Client: The target is a bacterial DUF433 domain-containing protein.

Target sequence: MDHWIDCEAVERHPEVVSGAWVFRGTRVPVAALFESLRDDASIHDFLEWFPGIERWQIDAVLEYGASISGGTPVR

Starting binder: PIRMLSEEELRRHLRLAIIGLTDAPDDVTERMVDLGLRFVRGGDEEAFEALERLMEPDAFESFAKIIKWLRRYHLKAMAQ

This is the structural model for those sequences.
């Protein structure tokens, strides 16, 4: 969904992960966070695994994901 | 009880992790996924060592944490 364009925590580039949305400043796909949480990993685990990601970025992605699920931009 | 992850779910998790940690070509990425899966599901120490040789040190440090976590998860799911 192109609604990630309003999320400052993420970015996309055609040559990085085939244009998938990644956490800004990294190659880590946003999908990796959701897959980790789905597999019962904590946010703390995720941050330990990917040191280039900051907590505020995860918070922003989760808030943004919640808002677009209801069809609303990030508050 | 925790959910046992399917092979496809494990492969997806491993692939996303590798993509985030390294800029490897697709064929090398899939080799890393296969090796990761051998360690996670089977405790294959040779696969773990092959990953260490294949990956840059910082990437391997991070990936090792992930596959050890997934291994512990897998063993816990098996024991319930």
């Amino acid at each position: 969904m192109d609604h990630w364009i309003d999320c400052e925590a993420v970015e996309r580039h055609p040559e990085v992960v085939s244009g998938a949305w990644v956490f800004r400043g990294t190659r880590v796909p946003v999908a990796a966070l959701f897959e980790s949480l789905r597999d019962d990993a904590s946010i703390h685990d995720f941050l330990e695994w990917f040191p280039g990601i900051e907590r505020w970025q995860i918070d922003a992605v989760l808030e943004y994901g919640a808002s677009i699920s209801g069809g609303t931009p990030v508050r | 009880p925790i959910r046992m992850l399917s092979e496809e779910e494990l492969r997806r998790h491993l692939r996303l992790a590798i993509i985030g940690l390294t800029d490897a070509p697709d064929d090398v990425t899939e080799r890393m996924v296969d090796l990761g899966l051998r360690f996670v599901r089977g405790g294959d120490e040779e696969a773990f060592e092959a990953l260490e040789r294949l990956m840059e040190p910082d990437a391997f440090e991070s990936f090792a944490k992930i596959i050890k976590w997934l291994r512990r998860y897998h063993l816990k799911a098996m024991a319930q």

Consultant: Every structure here is a model, and every effect on binding is predicted from those models, not measured.

Client: What does R12→I do to the binder?

Consultant: Predicted affinity falls sharply. The binder's R12, in helix 1, lies against the target's E35, and with isoleucine there the complex cannot be modelled reliably. A branched hydrocarbon probably suits that acidic neighbour much less than a long, positive side chain. The starting sequence remains the working design.

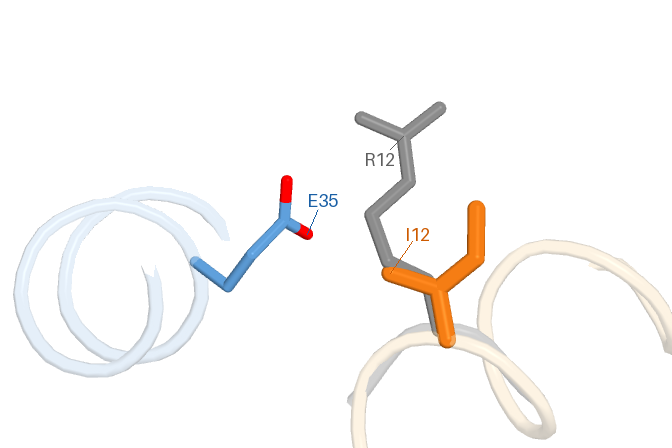
R12→I beside the target's E35, with the old side chain gray, the new one orange and target residues blue. Only one of the repeated predictions is pictured each time, with dashes for its possible hydrogen bonds; the text follows the consensus of the predictions, so the two can differ.

Client: And H13→F, next door?

Consultant: Predicted affinity is about the same, so histidine stays. It touches the target's E35, S36, D39 and W49, hydrogen bonding to S36 and D39. Phenylalanine makes neither bond but still meets E35, S36 and W49, while the binder's I19 loses the target's P29. A ring filling this space may matter more than the hydrogen bonds.

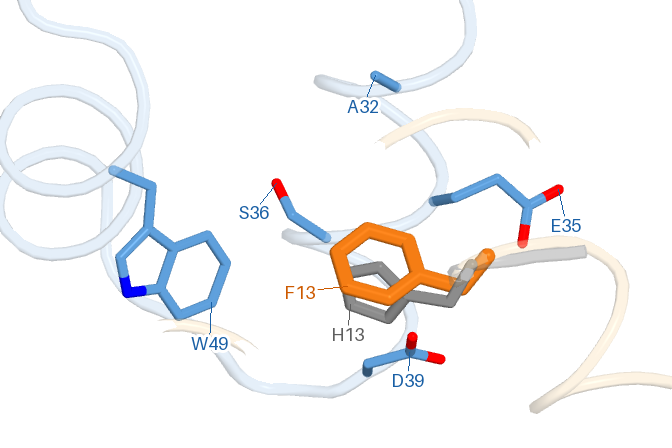
H13→F among the target's A32, E35, S36, D39 and W49.

Client: How does R3→Y/D23→Y/I66→W fare?

Consultant: This mutant is a poorer predicted binder. Two binder loop positions give up salt bridges, 3 with the target's D39 and 23 with its R27. In helix 4, I66 touches the target's W49 and F50, whereas tryptophan reaches only W49. The binder's L5, R12 and H13 also lose contacts, though its W69 and Y73 gain the target's D39. Lost charge pairing is a plausible cause, but no mutation can be singled out.

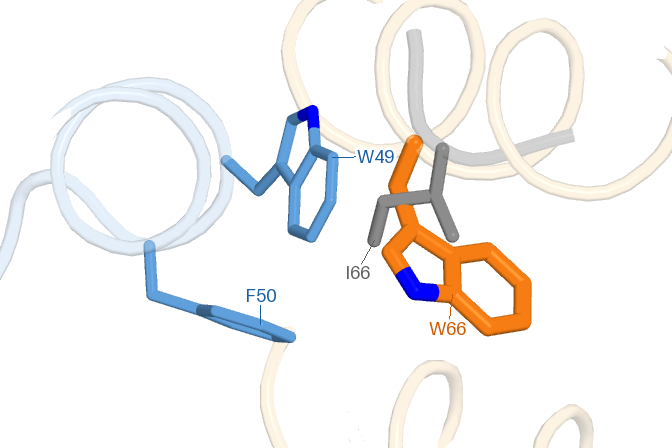
I66→W with the target's W49 and F50.

Client: What about I19→V?

Consultant: Predicted affinity rises, and V19 enters the working design. Both side chains sit in helix 1 against the target's V17 and P29, with the backbone hydrogen bonded to its R27. The unchanged contacts don't explain the gain, though the smaller valine may fit this nonpolar spot more easily.

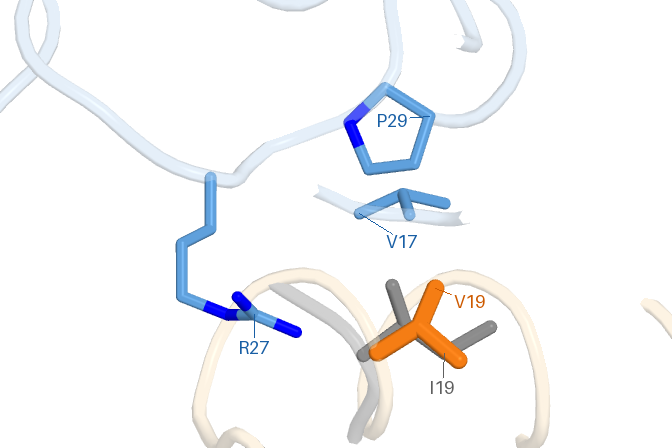
I19→V near the target's V17, R27 and P29.

Client: What happens with H13→N?

Consultant: It is predicted to destabilize the complex severely. Asparagine keeps the hydrogen bond to the target's D39 but loses histidine's contacts with E35, S36 and W49. The binder's R3 and Y73 also lose hydrogen bonds to the target's R38 backbone and D40, respectively. Since phenylalanine is tolerated, this suggests that a small polar group cannot replace the ring's broad surface.

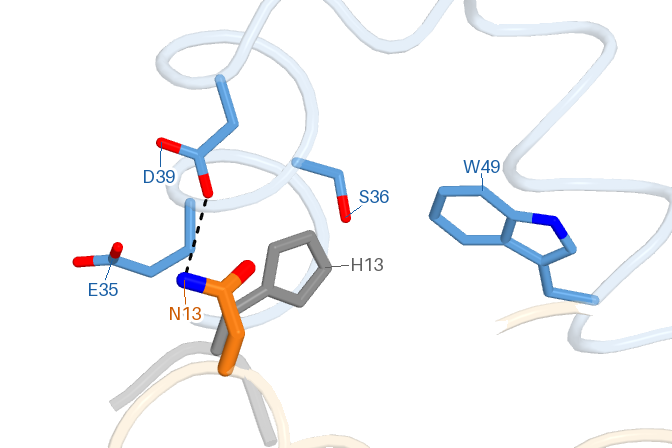
H13→N with the target's E35, S36, D39 and W49.

Client: And E9→F?

Consultant: Predicted affinity is far lower. E9, in the binder's first helix, forms a salt bridge with the target's R38, and the mutant has no dependable placement on the target. Exchanging a charge for a large hydrophobic ring probably suits this polar site badly.

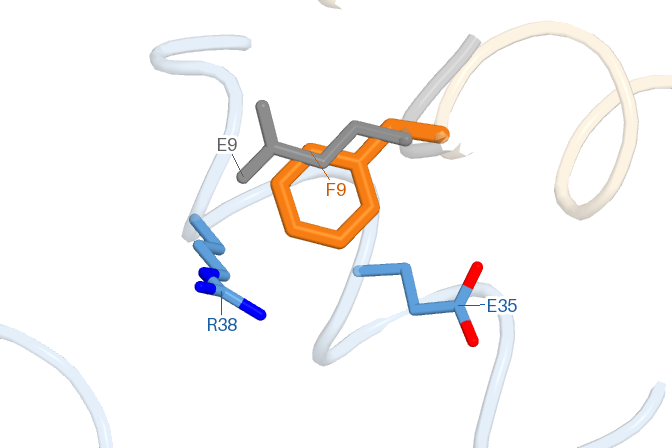
E9→F beside the target's E35 and R38.

Client: How does R12→H compare with the working design?

Consultant: It is predicted to diminish binding. In the working design, R12 forms a salt bridge with the target's E35, while the shorter, mostly neutral histidine offers a hydrogen bond. The binder's R3 and E9 also lose their bonds to the target's R38, and H13 its bond to S36. Taken with the isoleucine result, this points to a need for reach and positive charge.

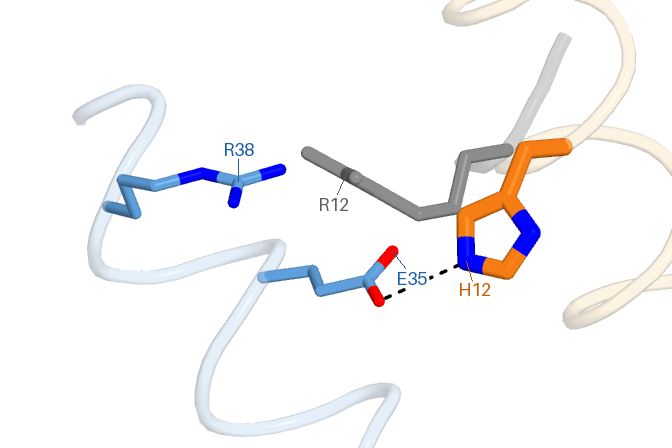
R12→H beside the target's E35 and R38.

Client: What does Y73→A do?

Consultant: Predicted affinity hardly moves, and the working design keeps tyrosine. From helix 4, Y73 touches and hydrogen bonds to the target's D40, whereas alanine makes no lasting contact. That tyrosine interaction apparently contributes little.

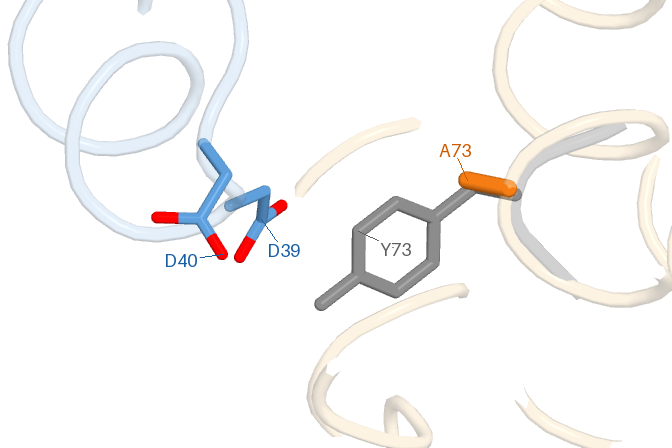
Y73→A near the target's D39 and D40.

Client: And the combination L16→N/D23→N/S62→N?

Consultant: It is predicted to boost binding, and all three mutations are carried forward. In helix 1, L16 lies against the target's P29, A31, A32 and E35; asparagine keeps A32 and hydrogen bonds to E35. Binder position 23 trades its salt bridge with the target's R27 for a hydrogen bond. In helix 4, position 62 exchanges a hydrogen bond to the target's W49 backbone for contact with W49 and P51.

Elsewhere, the binder's W69 gains the target's D39, while bonds from R3 and E9 to the target's R38, and from H13 to its S36, disappear. So even the E9 salt bridge seems dispensable here. Giving E35 a polar partner may help, but the credit belongs to the set.

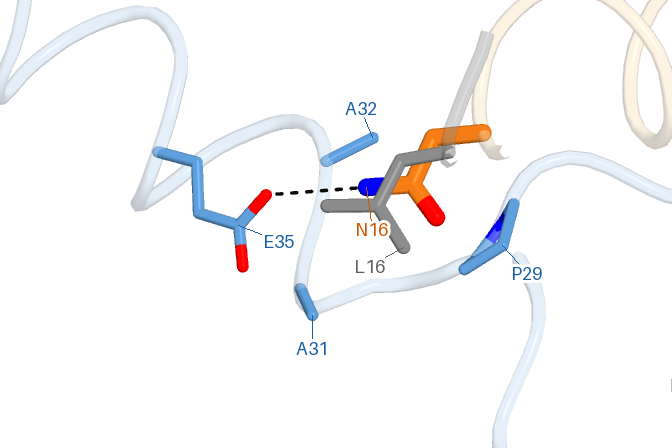
L16→N among the target's P29, A31, A32 and E35.

Client: What comes of V19→I/G36→A/W69→R?

Consultant: Predicted affinity falls steeply, and no convincing complex emerges. The binder gives up the valine favored earlier, along with the helix 4 tryptophan that rests against the target's D39, A41 and W49. Its G36, in helix 2, has no regular target contact. Losing the large ring could be costly, though the three effects are entangled.

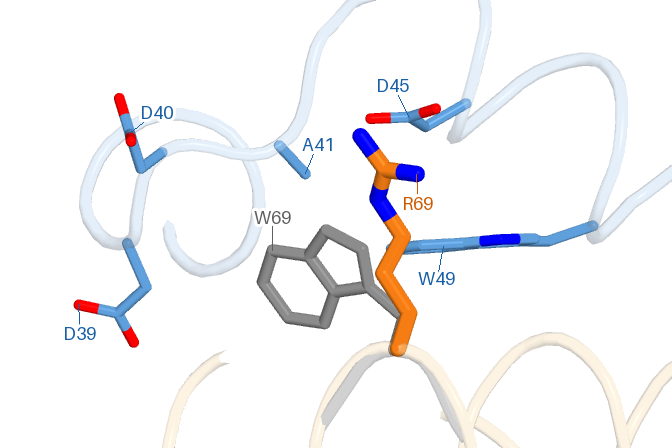
W69→R laid onto the earlier design's pose, with the target's D39, D40, A41, D45 and W49.

Client: How about I2→V/R3→L/Y73→L?

Consultant: Predicted binding is essentially unchanged, and none is adopted. The binder's I2 and Y73 only graze the target, and their replacements do no more. Leucine at 3 removes a salt bridge to the target's D39 but also a like charge near its R38, effects that may offset each other. Meanwhile the binder's K65 gains the target's W49, and N62 loses its contact with P51.

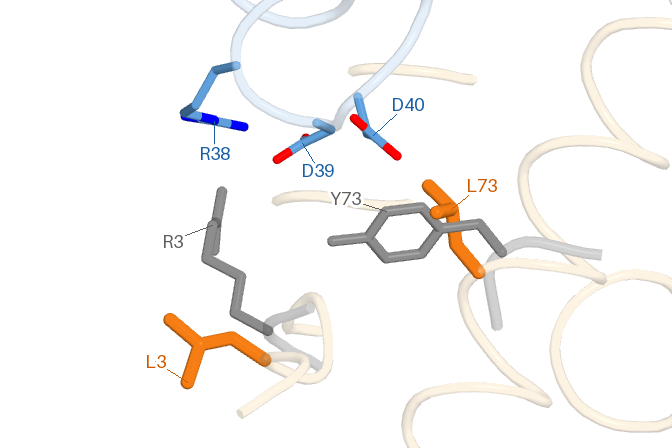
R3→L and Y73→L with the target's R38, D39 and D40.

Client: And L5→I/R12→K/L21→R?

Consultant: That is a much poorer predicted binder, with no trustworthy bound arrangement. In the working design, L5 touches the target's D39, R12 pairs with its E35, and L21 rests on its F50. Putting a charge against that phenyl ring looks unfavorable, although the two conservative mutations may also contribute.

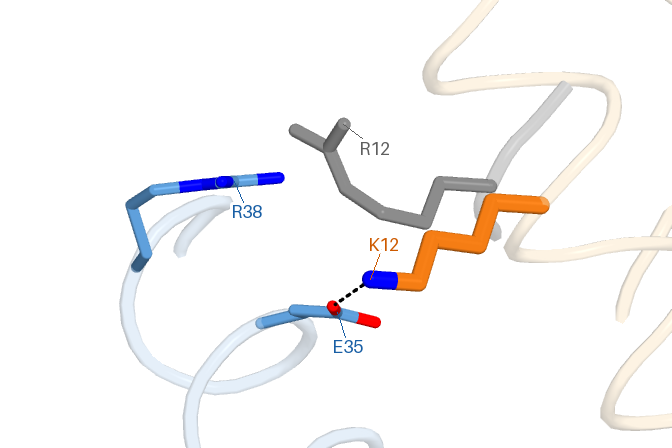
R12→K beside the target's E35 and R38.

Client: What does R3→L/L5→Y/A17→R give?

Consultant: Predicted affinity is much lower, and the binder sits differently on the target. Its positions 3 and 5 leave the target's D39: L3 makes a backbone hydrogen bond to R27, and Y5 meets V28 and P51. Binder position 17, which only brushes the target's F50 as alanine, now forms a salt bridge with E48. These new contacts apparently cannot make up for the arrangement they replace.

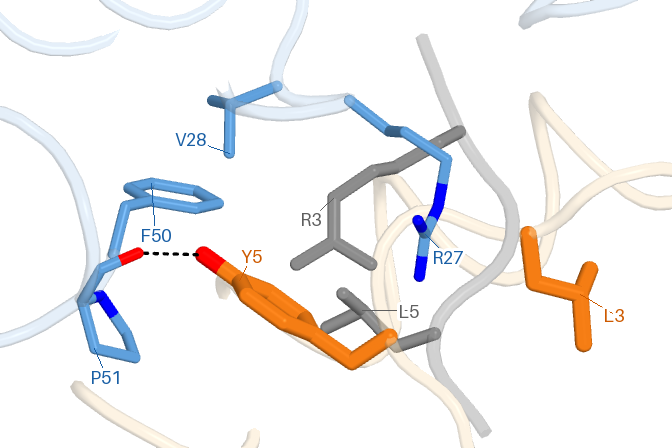
L5→Y and R3→L with the target's R27, V28, F50 and P51, the old binder laid onto the new pose.

Client: What about W69→V alone?

Consultant: It is predicted to destabilize the complex greatly, leaving the binder's placement uncertain. Valine is hydrophobic but probably too small to span the target's D39, A41 and W49 as tryptophan does. This single mutation supports the earlier suspicion that the large ring matters.

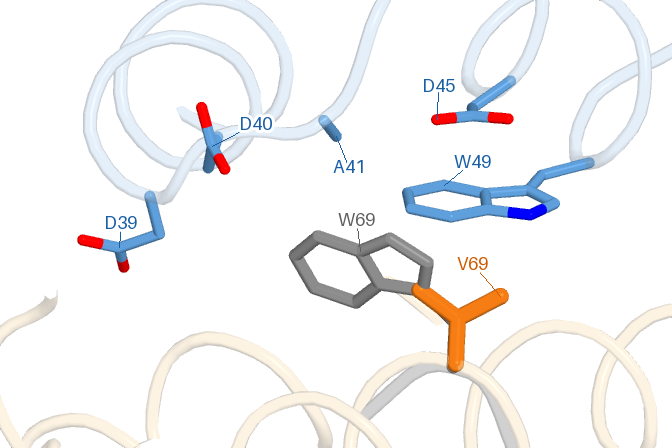
W69→V laid onto the earlier design's pose, with the target's D39, D40, A41, D45 and W49.

Client: And Y73→R?

Consultant: Predicted affinity is higher, so R73 joins the working design. Tyrosine by now only skims the target's D39 and D40. Arginine lies against D39, hydrogen bonds to its backbone and forms a salt bridge with D40. A long, positive side chain seems to use this acidic loop in a way that tyrosine, alanine and leucine cannot.

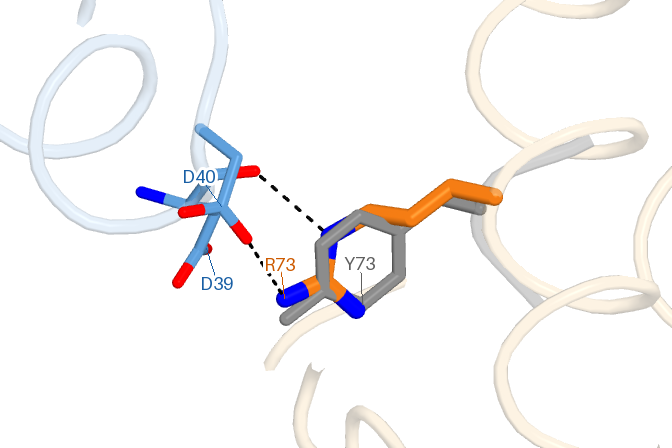
Y73→R with the target's D39 and D40.

Client: How does N16→E/V19→L/L21→F turn out?

Consultant: It is predicted to diminish binding drastically, and the model settles on no clear complex. Glutamate at 16 could repel the target's E35, which asparagine hydrogen bonds to. The larger side chains could also crowd the target, at V17 and P29 for position 19 and at F50 for position 21. Their separate shares are unknown.

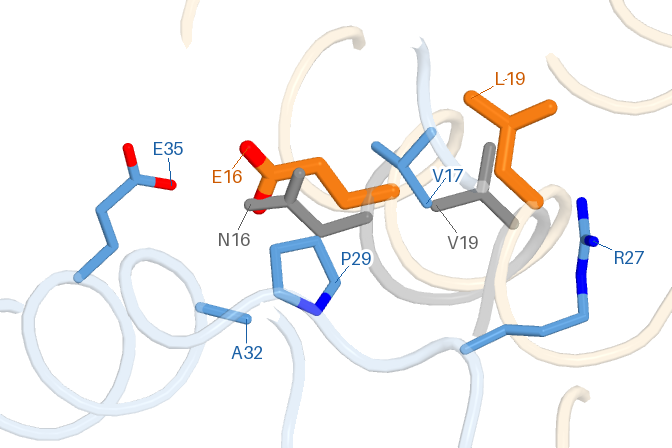
N16→E and V19→L among the target's V17, R27, P29, A32 and E35.

Client: What does I2→L change?

Consultant: Predicted affinity holds about level, and I2 stays. Leucine in this binder loop makes fuller contact with the target's D40, while the binder's R73 no longer lies against D39. A hydrocarbon probably has little to gain beside an aspartate.

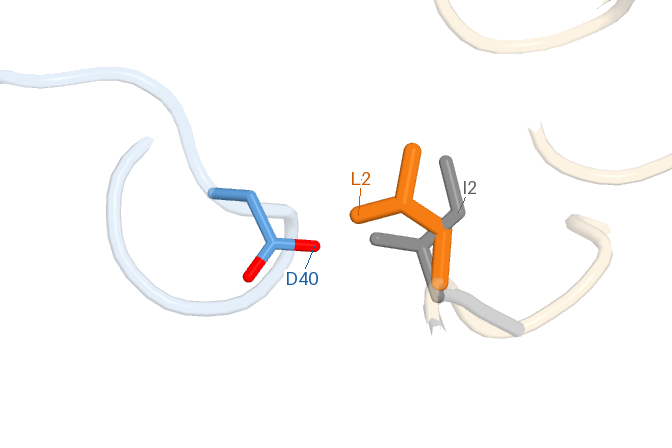
I2→L near the target's D40.

Client: And L5→H/H13→R/R73→H?

Consultant: Predicted affinity falls. Binder position 5 goes from touching the target's D39 to hydrogen bonding with it. R13 replaces histidine's hydrogen bond to D39 with a salt bridge and also bonds to the target's S36, while N16 shifts from the target's A32 to P29. H73, however, loses arginine's bonds to D39 and D40. That loss, or the missing ring at 13, may outweigh the new bonds.

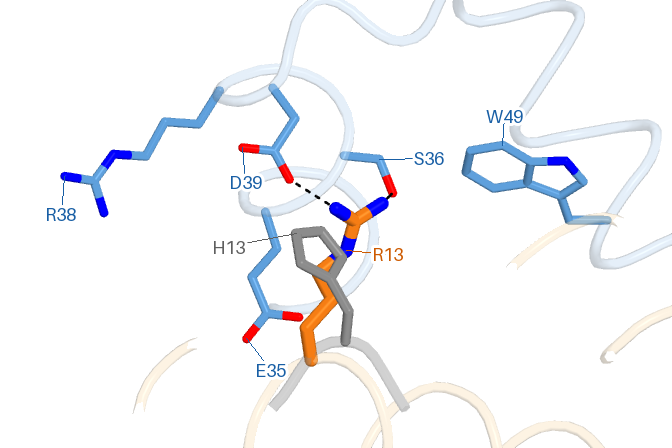
H13→R among the target's E35, S36, R38, D39 and W49.

Client: Which design is best overall?

Consultant: The one carrying L16→N/I19→V/D23→N/S62→N/Y73→R. It is a far better predicted binder than the starting design, and its interface is modelled with confidence.

Final sequence: PIRMLSEEELRRHLRNAIVGLTNAPDDVTERMVDLGLRFVRGGDEEAFEALERLMEPDAFENFAKIIKWLRRRHLKAMAQ

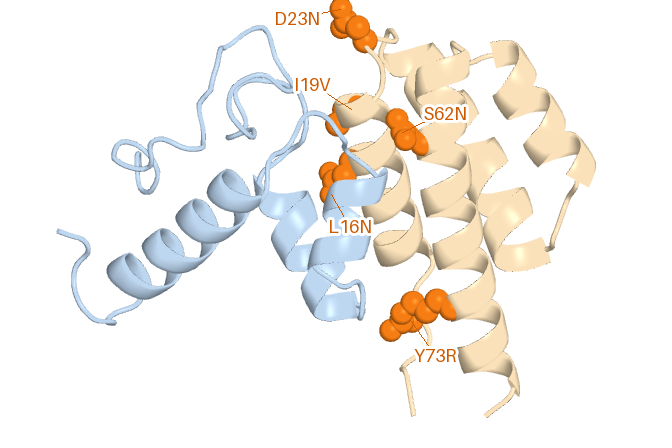
The whole final complex, with the target pale blue, the binder pale orange and side chains that differ from the start as orange spheres.

Client: So what does this target want from a binder?

Consultant: The predictions favor long, positive side chains facing its acids: arginine at binder position 12 for the target's E35, and at 73 for its D39 and D40. They favor a ring at 13, either histidine or phenylalanine, and tryptophan at 69 against the target's A41 and W49. On the nonpolar patches, they favor a compact valine at 19 against the target's V17 and P29, and the best design retains L21 and I66 against its F50. Asparagines at 16, 23 and 62 are favored as a group, while positions 2 and 3 appear more forgiving.

They argue against shrinking the rings at 13 or 69, putting isoleucine or histidine at 12, or placing phenylalanine at 9. With less certainty, because the evidence comes from combined mutations, they also discourage an acid at 16, a charge at 21, and extra bulk at 21 or 66.